The target is a secretion system C-terminal sorting domain-containing protein from Bacteroidota.

Target sequence: MSLGNVKLSAHADLPSIGIVDLGPTFSINPNPVSGTFFYVNLNFTEAQYPEAVIVINDILGKVVFSYTIRKSDYATSQIRVDLSDVMLDKGIYFLQIKSGDATKTLKLAIR

Starting minibinder sequence: SNYITVTLDLPEEKYRYLKNNYGELMEVTLDGENKVTIRFSMDELSATEMQTVSKMALGEPAAEAVKKKLEEAEQ

Computed backbone of the complex, before any changes:
């Protein structure tokens, strides 16, 4: 039933979800961003990476946005990030999701 | 066609950390006992971006190592 805690290897006829620690994987949509918001789609559960935080760094590594992922966000596995509260100029950023010592980082482009 | 490569004295657990957390931004290879190589494509990241990723992943000494390699490539 639950895909979050059942881990099987696909190459051994066993599906693998979260068994290999690849960190708190996610996707960004759209990317590049041309509007005032984007979605972060979570590919992990609260049990795997609790109290995860979204951190956006500018091109110099300065933190310009952070957001602690809430229980409702884990339930939908999708977070709408509204940029209206933080005026981000167009450019390249690095979006990280952190939970404890685990981190995953992707490049974010705002146009 | 061009890339920036830095080899660092780092343990294998750091290799796994780098590959898992930053592997979308740079190629990470384990080159033997306590040797980890990071490689950036100049077609995918600017010089500033490479230095920032290195700083975020490993701190200022790695960023300086990347900066030195970039300066050498300009000569």
């Amino acid at each position: 039933m639950s895909l979050g805690n059942v881990k099987l290897s696909a190459h051994a006829d066993l599906p693998s979800i979260g068994i290999v620690d690849l960190g708190p994987t996610f996707s960004i949509n759209p990317n590049p961003v041309s509007g005032t918001f984007f979605y972060v789609n979570l590919n992990f559960t609260e049990a795997q990476y609790p109290e995860a935080v979204i951190v956006i760094n500018d091109i110099l590594g300065k933190v310009v946005f952070s957001y602690t992922i809430r229980k409702s966000d884990y339930a939908t596995s999708q977070i709408r990030v509204d940029l209206s509260d933080v005026m981000l100029d167009k450019g390249i950023y690095f979006l990280q999701i952190k939970s404890g010592d685990a981190t995953k980082t992707l490049k974010l482009a705002i146009r | 066609s061009n890339y920036i490569t830095v080899t660092l004295d780092l343990p294998e657990e750091k290799y796994r950390y780098l590959k898992n957390n930053y592997g979308e931004l740079m190629e990470v290879t384990l080159d033997g006992e306590n040797k980890v190589t990071i490689r950036f494509s100049m077609d995918e990241l600017s010089a500033t971006e490479m230095q920032t990723v290195s700083k975020m992943a490993l701190g200022e000494p790695a960023a300086e190592a990347v900066k030195k390699k970039l300066e050498e490539a300009e000569q």

Every structure and outcome here comes from prediction, and no binding has been measured.

The first step combines N21Q, E24S, T48I and E49I, and ranks far worse than the start. The variant cannot be placed reliably on the target. In the starting binder, Asn21 hydrogen-bonds to the target's backbone at Thr103 and Thr105, Glu24 lies against Leu106, and Thr48 against Ile59. The binder's Glu49 touches Ile59, Ile92 and Phe94 while forming a salt bridge with Lys107. Isoleucine cannot supply that charge, which is one plausible cost among several.

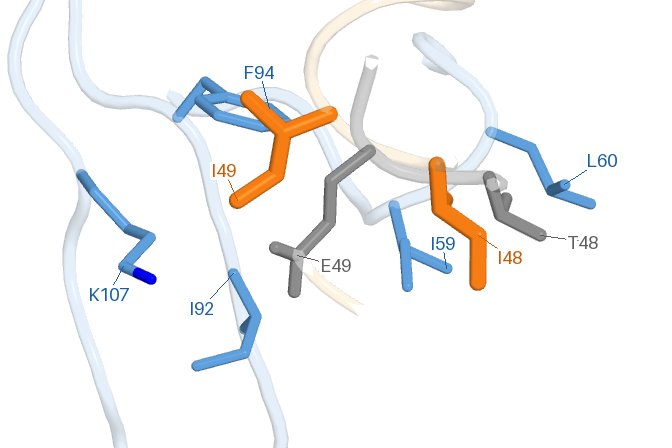
E49I and T48I overlaid on the earlier pose near Ile59, Phe94 and Lys107, with old side chains gray, new ones orange and target residues blue. Throughout, dashed lines are the polar contacts of just the one model drawn; the text follows the consensus of the predictions, so the two can differ.

With K19R and V53I, computed binding goes up. Arg19 reaches the target's Val20, where lysine made no steady contact. Ile53, in the binder's second helix, meets the target's Phe94 as valine did, with an extra carbon to offer the ring. The binder's Leu25 also gains contact with Leu106. Either mutation could be responsible, and both enter the running best.

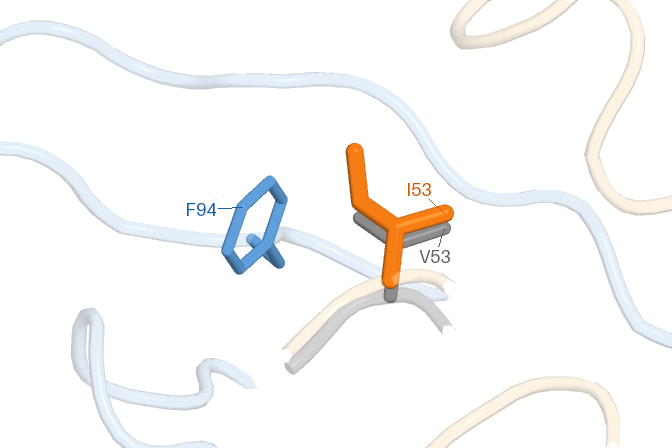
V53I beside the target's Phe94.

N21L, E49A and K55R together are expected to hurt badly, and the binding mode becomes uncertain. Leucine cannot make Asn21's side-chain hydrogen bond to the backbone of the target's Thr103, while alanine gives up Glu49's salt bridge and much of its packing surface. The binder's Lys55 only grazes Leu60 in the running best, so the other two mutations seem likelier causes.

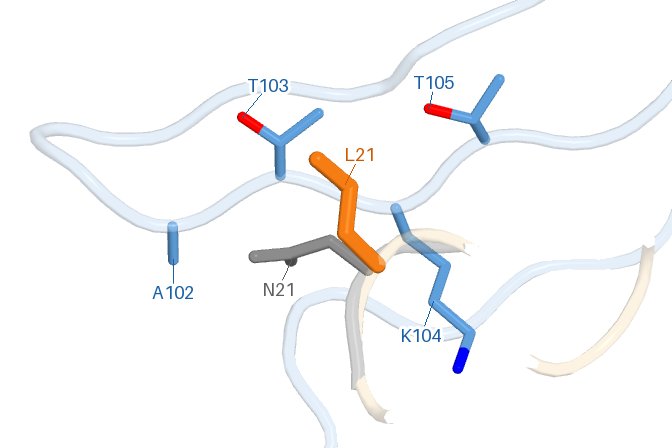
N21L overlaid on the earlier pose, beside target residues Ala102 through Thr105.

The next step, R19E, L45F and I53A, ranks far worse. Glu19 loses arginine's contact with the target's Val20 and only brushes Lys104. Phe45 makes fuller contact with Lys107 than leucine did, and Ala53 still touches Phe94, but the binder's Thr52 loses Leu60. Thinner hydrophobic cover from alanine may contribute, as may the charge reversal.

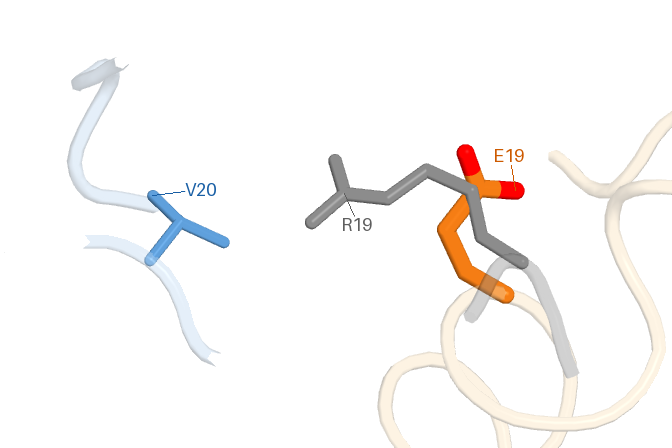
R19E with the target's Val20.

A binder carrying N21S, Y22S, E44Y and M56S is expected to be much weaker, and no dependable complex emerges. In the running best, Tyr22 hydrogen-bonds to the target's Gln96 and rests on Thr105, while Met56 spans Asn57, Gly61, Phe94 and Gln96. Serine is probably too short for either role. The binder's Glu44 holds Lys107 through its backbone, which tyrosine could in principle do too.

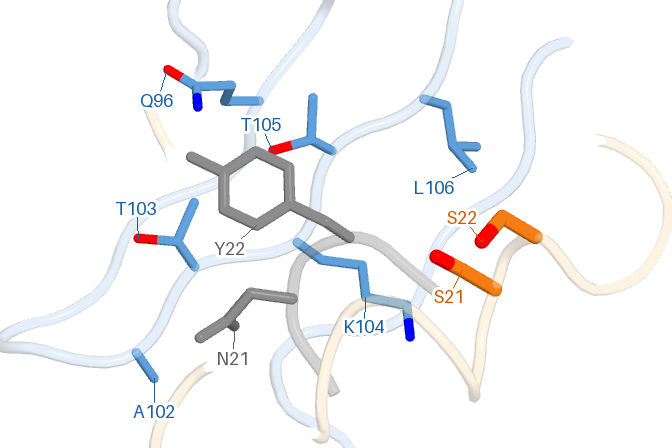
N21S and Y22S overlaid on the earlier pose, near the target's Gln96 and Ala102 through Leu106.

Computed binding falls sharply with N20R, Y22F and T52L. The pose is again unreliable, so only the old contacts offer clues. The binder's Asn20 hydrogen-bonds to the backbone of the target's Asp21, Tyr22 to Gln96, and Thr52 to the backbone of Ile59. Phenylalanine and leucine lack the hydroxyls of the residues they replace, and arginine has a very different reach from asparagine, so all three bonds are at risk.

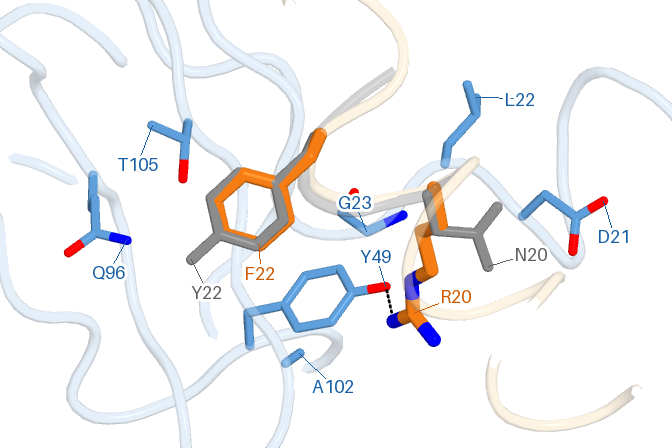
N20R and Y22F near target residues including Asp21, Gln96 and Thr105.

R19K, Y22F and M56N rank far below the running best, with no trustworthy placement. Position 19 reverts to the lysine that made no steady contact, and position 22 again lacks its hydroxyl for the target's Gln96. Asn56 puts a short polar group where methionine covered Phe94. The blame cannot be divided among them.

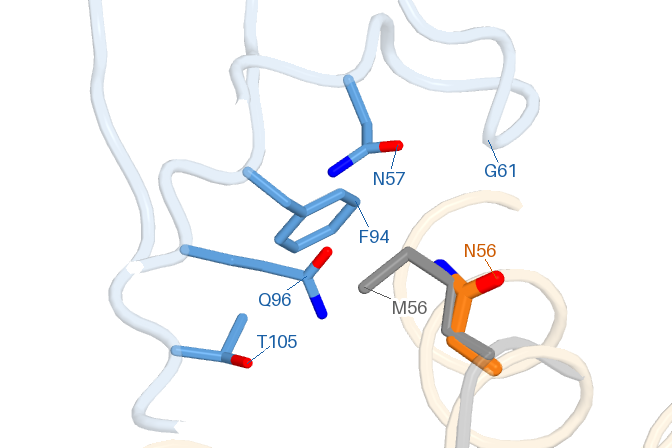
M56N overlaid on the earlier pose, near the target's Asn57, Gly61, Phe94 and Gln96.

The pair L25V and S54A is expected to hurt. The binder's loop residue Leu25 touches the target's Phe94, Thr105, Leu106 and Lys107, whereas the shorter valine keeps only Thr105 and Leu106, and the pose shifts. Position 54 has no steady contact either way. Reduced reach may matter in this setting, though valine is not tested alone.

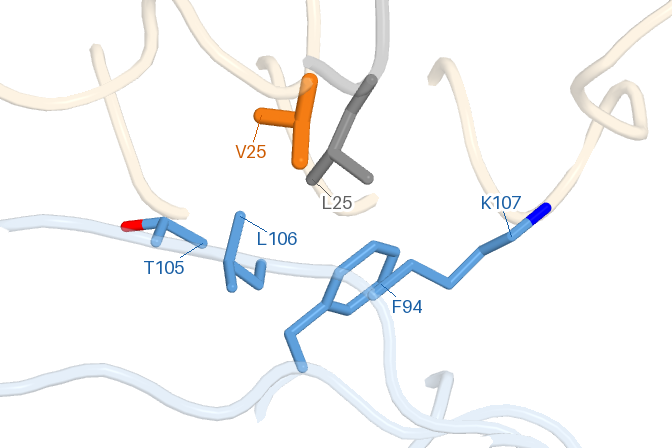
L25V beside the target's Phe94, Thr105, Leu106 and Lys107.

When N20E accompanies L25V, computed binding drops a long way. Glu20 keeps the backbone hydrogen bond to the target's Lys104, but replaces asparagine's bond to Asp21 with a negative charge close to that acidic residue. Val25 retains only Leu106, and the binder's Thr52 loses Leu60. Repulsion may be adding to a looser fit.

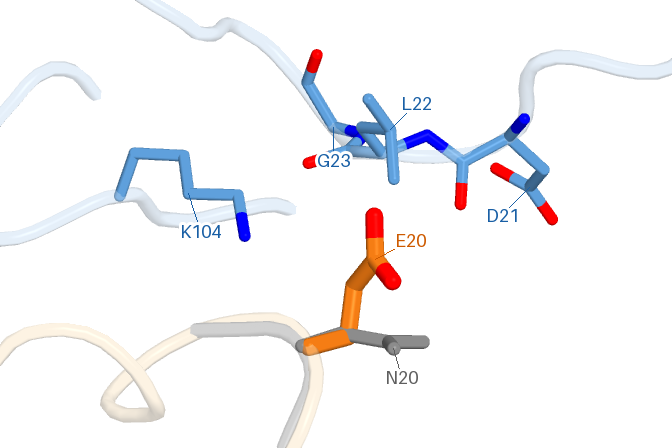
N20E near the target's Asp21 and Lys104, with the old binder overlaid on the new pose.

E33D, L45F and M56N give what is expected to be a far weaker binder. Its position on the target is unresolved. The binder's Glu33 had no steady contact and Leu45 only skimmed Lys107, so suspicion falls on losing Met56's broad contact around Phe94. However, L45F has also appeared in an earlier large decline.

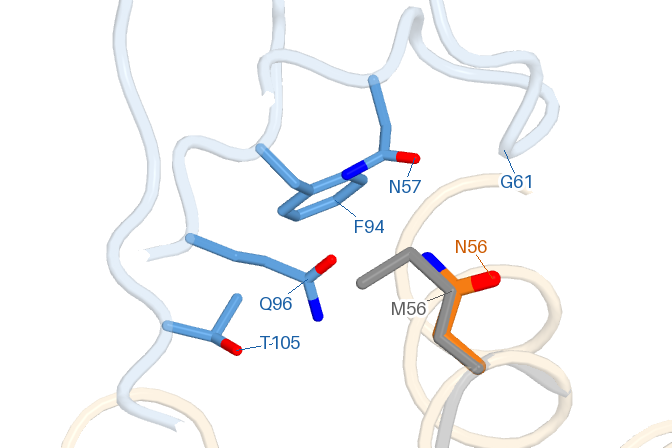
M56N overlaid on the earlier pose, with target residues including Asn57, Phe94 and Gln96.

The step with N20M, E24H and L45M ranks worse. Met20 loses both of asparagine's hydrogen bonds and lies only lightly against the target's Leu22 and Lys104. His24 trades contact with Leu106 for a hydrogen bond to the Thr105 backbone, and Met45 makes no steady contact. As the pose shifts, the binder's Asn21 loses its backbone pairing with Thr105, Tyr22 leaves Thr105, and Leu25 leaves Phe94. The new bond apparently does not repay these losses.

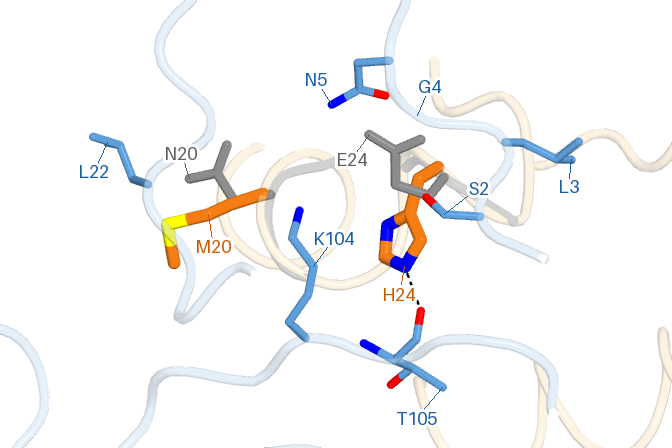
N20M and H24 from the E24H mutation near the target's Leu22, Lys104 and Thr105, with the old binder overlaid on the new pose.

N21E, L25H, L45D and T48M are expected to hurt greatly, leaving no credible docked arrangement. Glutamate cannot donate a side-chain hydrogen bond to the target's backbone as Asn21 can, and histidine brings a polar ring to Leu25's site by Phe94. The binder's contacts with Lys107 and Ile59 at positions 45 and 48 may also be disturbed.

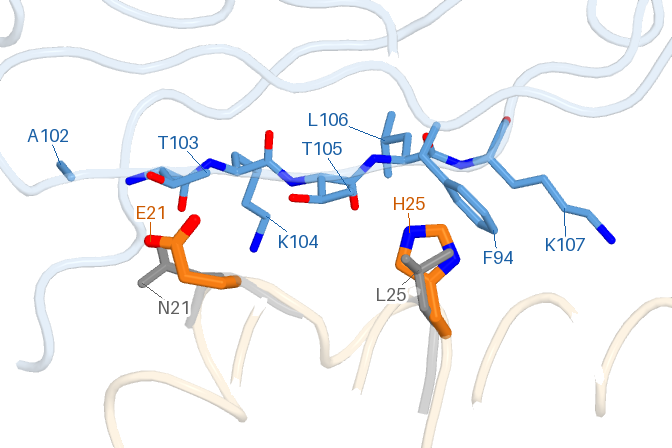
N21E and L25H overlaid on the earlier pose, near the target's Phe94 and Ala102 through Lys107.

Computed binding goes down with N20E, D43K and I53V. Glu20 touches the target's Asp21 but makes neither of asparagine's hydrogen bonds. Val53 still meets Phe94, with a smaller side chain, and position 43 has no steady contact before or after. The result fits a preference for Asn20, Ile53 or both.

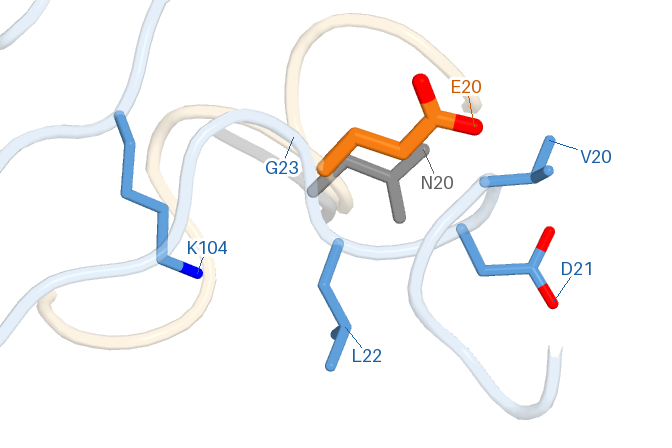
N20E beside target residues Val20 through Gly23 and Lys104.

With L45M and M56K, the design ranks far worse and cannot be docked with confidence. Lysine is about as long as methionine but brings a charge to the site over the target's Phe94. Since the binder's Leu45 makes so little contact, and L45M appeared in a milder decline, position 56 is the likelier cause.

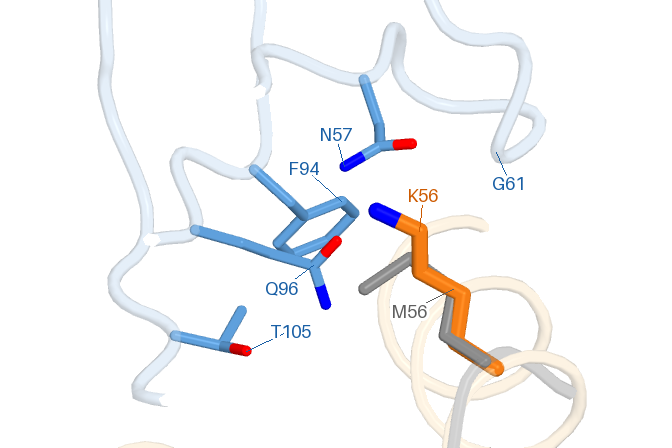
M56K overlaid on the earlier pose, near the target's Asn57, Gly61, Phe94 and Gln96.

The combination L45N, K55R and L70I is expected to help. Asn45 hydrogen-bonds to the target's Lys107, which leucine only skimmed, and the binder's Asn20 gains contact with Leu22. Arg55 remains marginal at Leu60, and position 70, in the third helix, has no steady contact with either side chain. The new hydrogen bond is a plausible source of the gain, though it is not isolated. All three mutations join the running best.

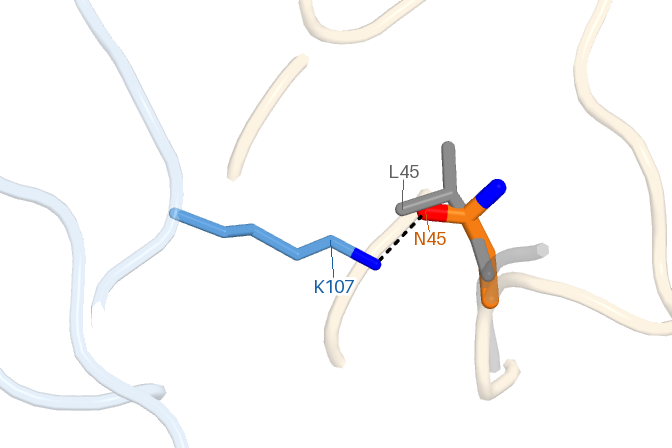
L45N beside the target's Lys107.

L25V, M42R, K69R and A73L yield what is expected to be a much stronger binder, and all are kept. Val25 gives up the target's Phe94 but holds Thr105, Leu106 and Lys107, while the binder's Asn21 gains another hydrogen bond from its backbone to Thr105. Positions 42, 69 and 73 have no steady target contact before or after. The contacts do not explain so large a gain. Because L25V also appeared in two declines, its effect may depend on the surrounding sequence, or the other mutations may act indirectly.

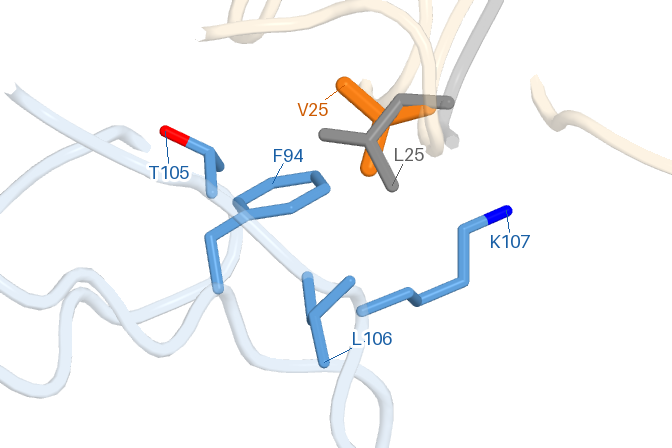
L25V with the target's Phe94 and Thr105 through Lys107.

This design is the best overall, ranking far above the start with a confidently predicted interface. It carries K19R, L25V, M42R, L45N, V53I, K55R, K69R, L70I and A73L.

Final sequence: SNYITVTLDLPEEKYRYLRNNYGEVMEVTLDGENKVTIRFSRDENSATEMQTISRMALGEPAAEAVKKRIEELEQ

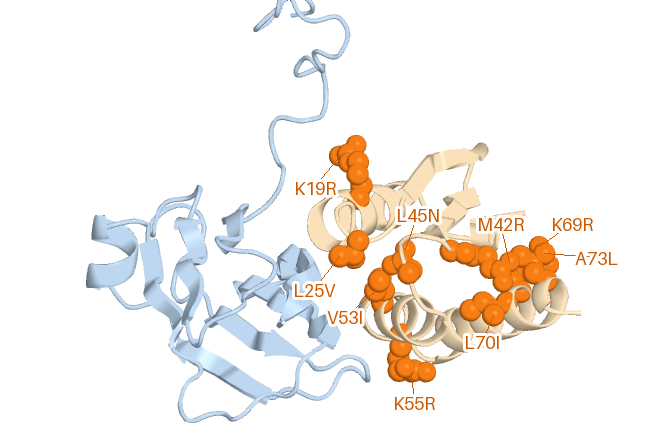
The final complex, with the target pale blue, the binder pale orange and side chains that differ from the start as orange spheres.

The predictions favor a binder that hydrogen-bonds along the target's Thr103 to Lys107 strand and covers the hydrophobic surface around Ile59 and Phe94. On the polar side, they favor keeping the binder's Asn20 for Asp21 and Lys104, Asn21 for Thr103 and Thr105, and Tyr22 for Gln96. The target's Lys107 is best served by the Glu49 salt bridge, the backbone of position 44 and a small polar side chain such as Asn45.

On the hydrophobic side, the favored binder residues are Ile53 and Met56 against Phe94, with Thr48 and Thr52 against Ile59 and the Thr52 hydroxyl available to its backbone. Position 25 suits an aliphatic side chain along Thr105 to Lys107, with valine or leucine depending on context.

The predictions discourage an acid at binder position 20, replacing Asn21, removing the hydroxyl of Tyr22 or the charge of Glu49, and putting short polar or charged residues at 56. Every step changes several residues, so these preferences remain inferences from combinations.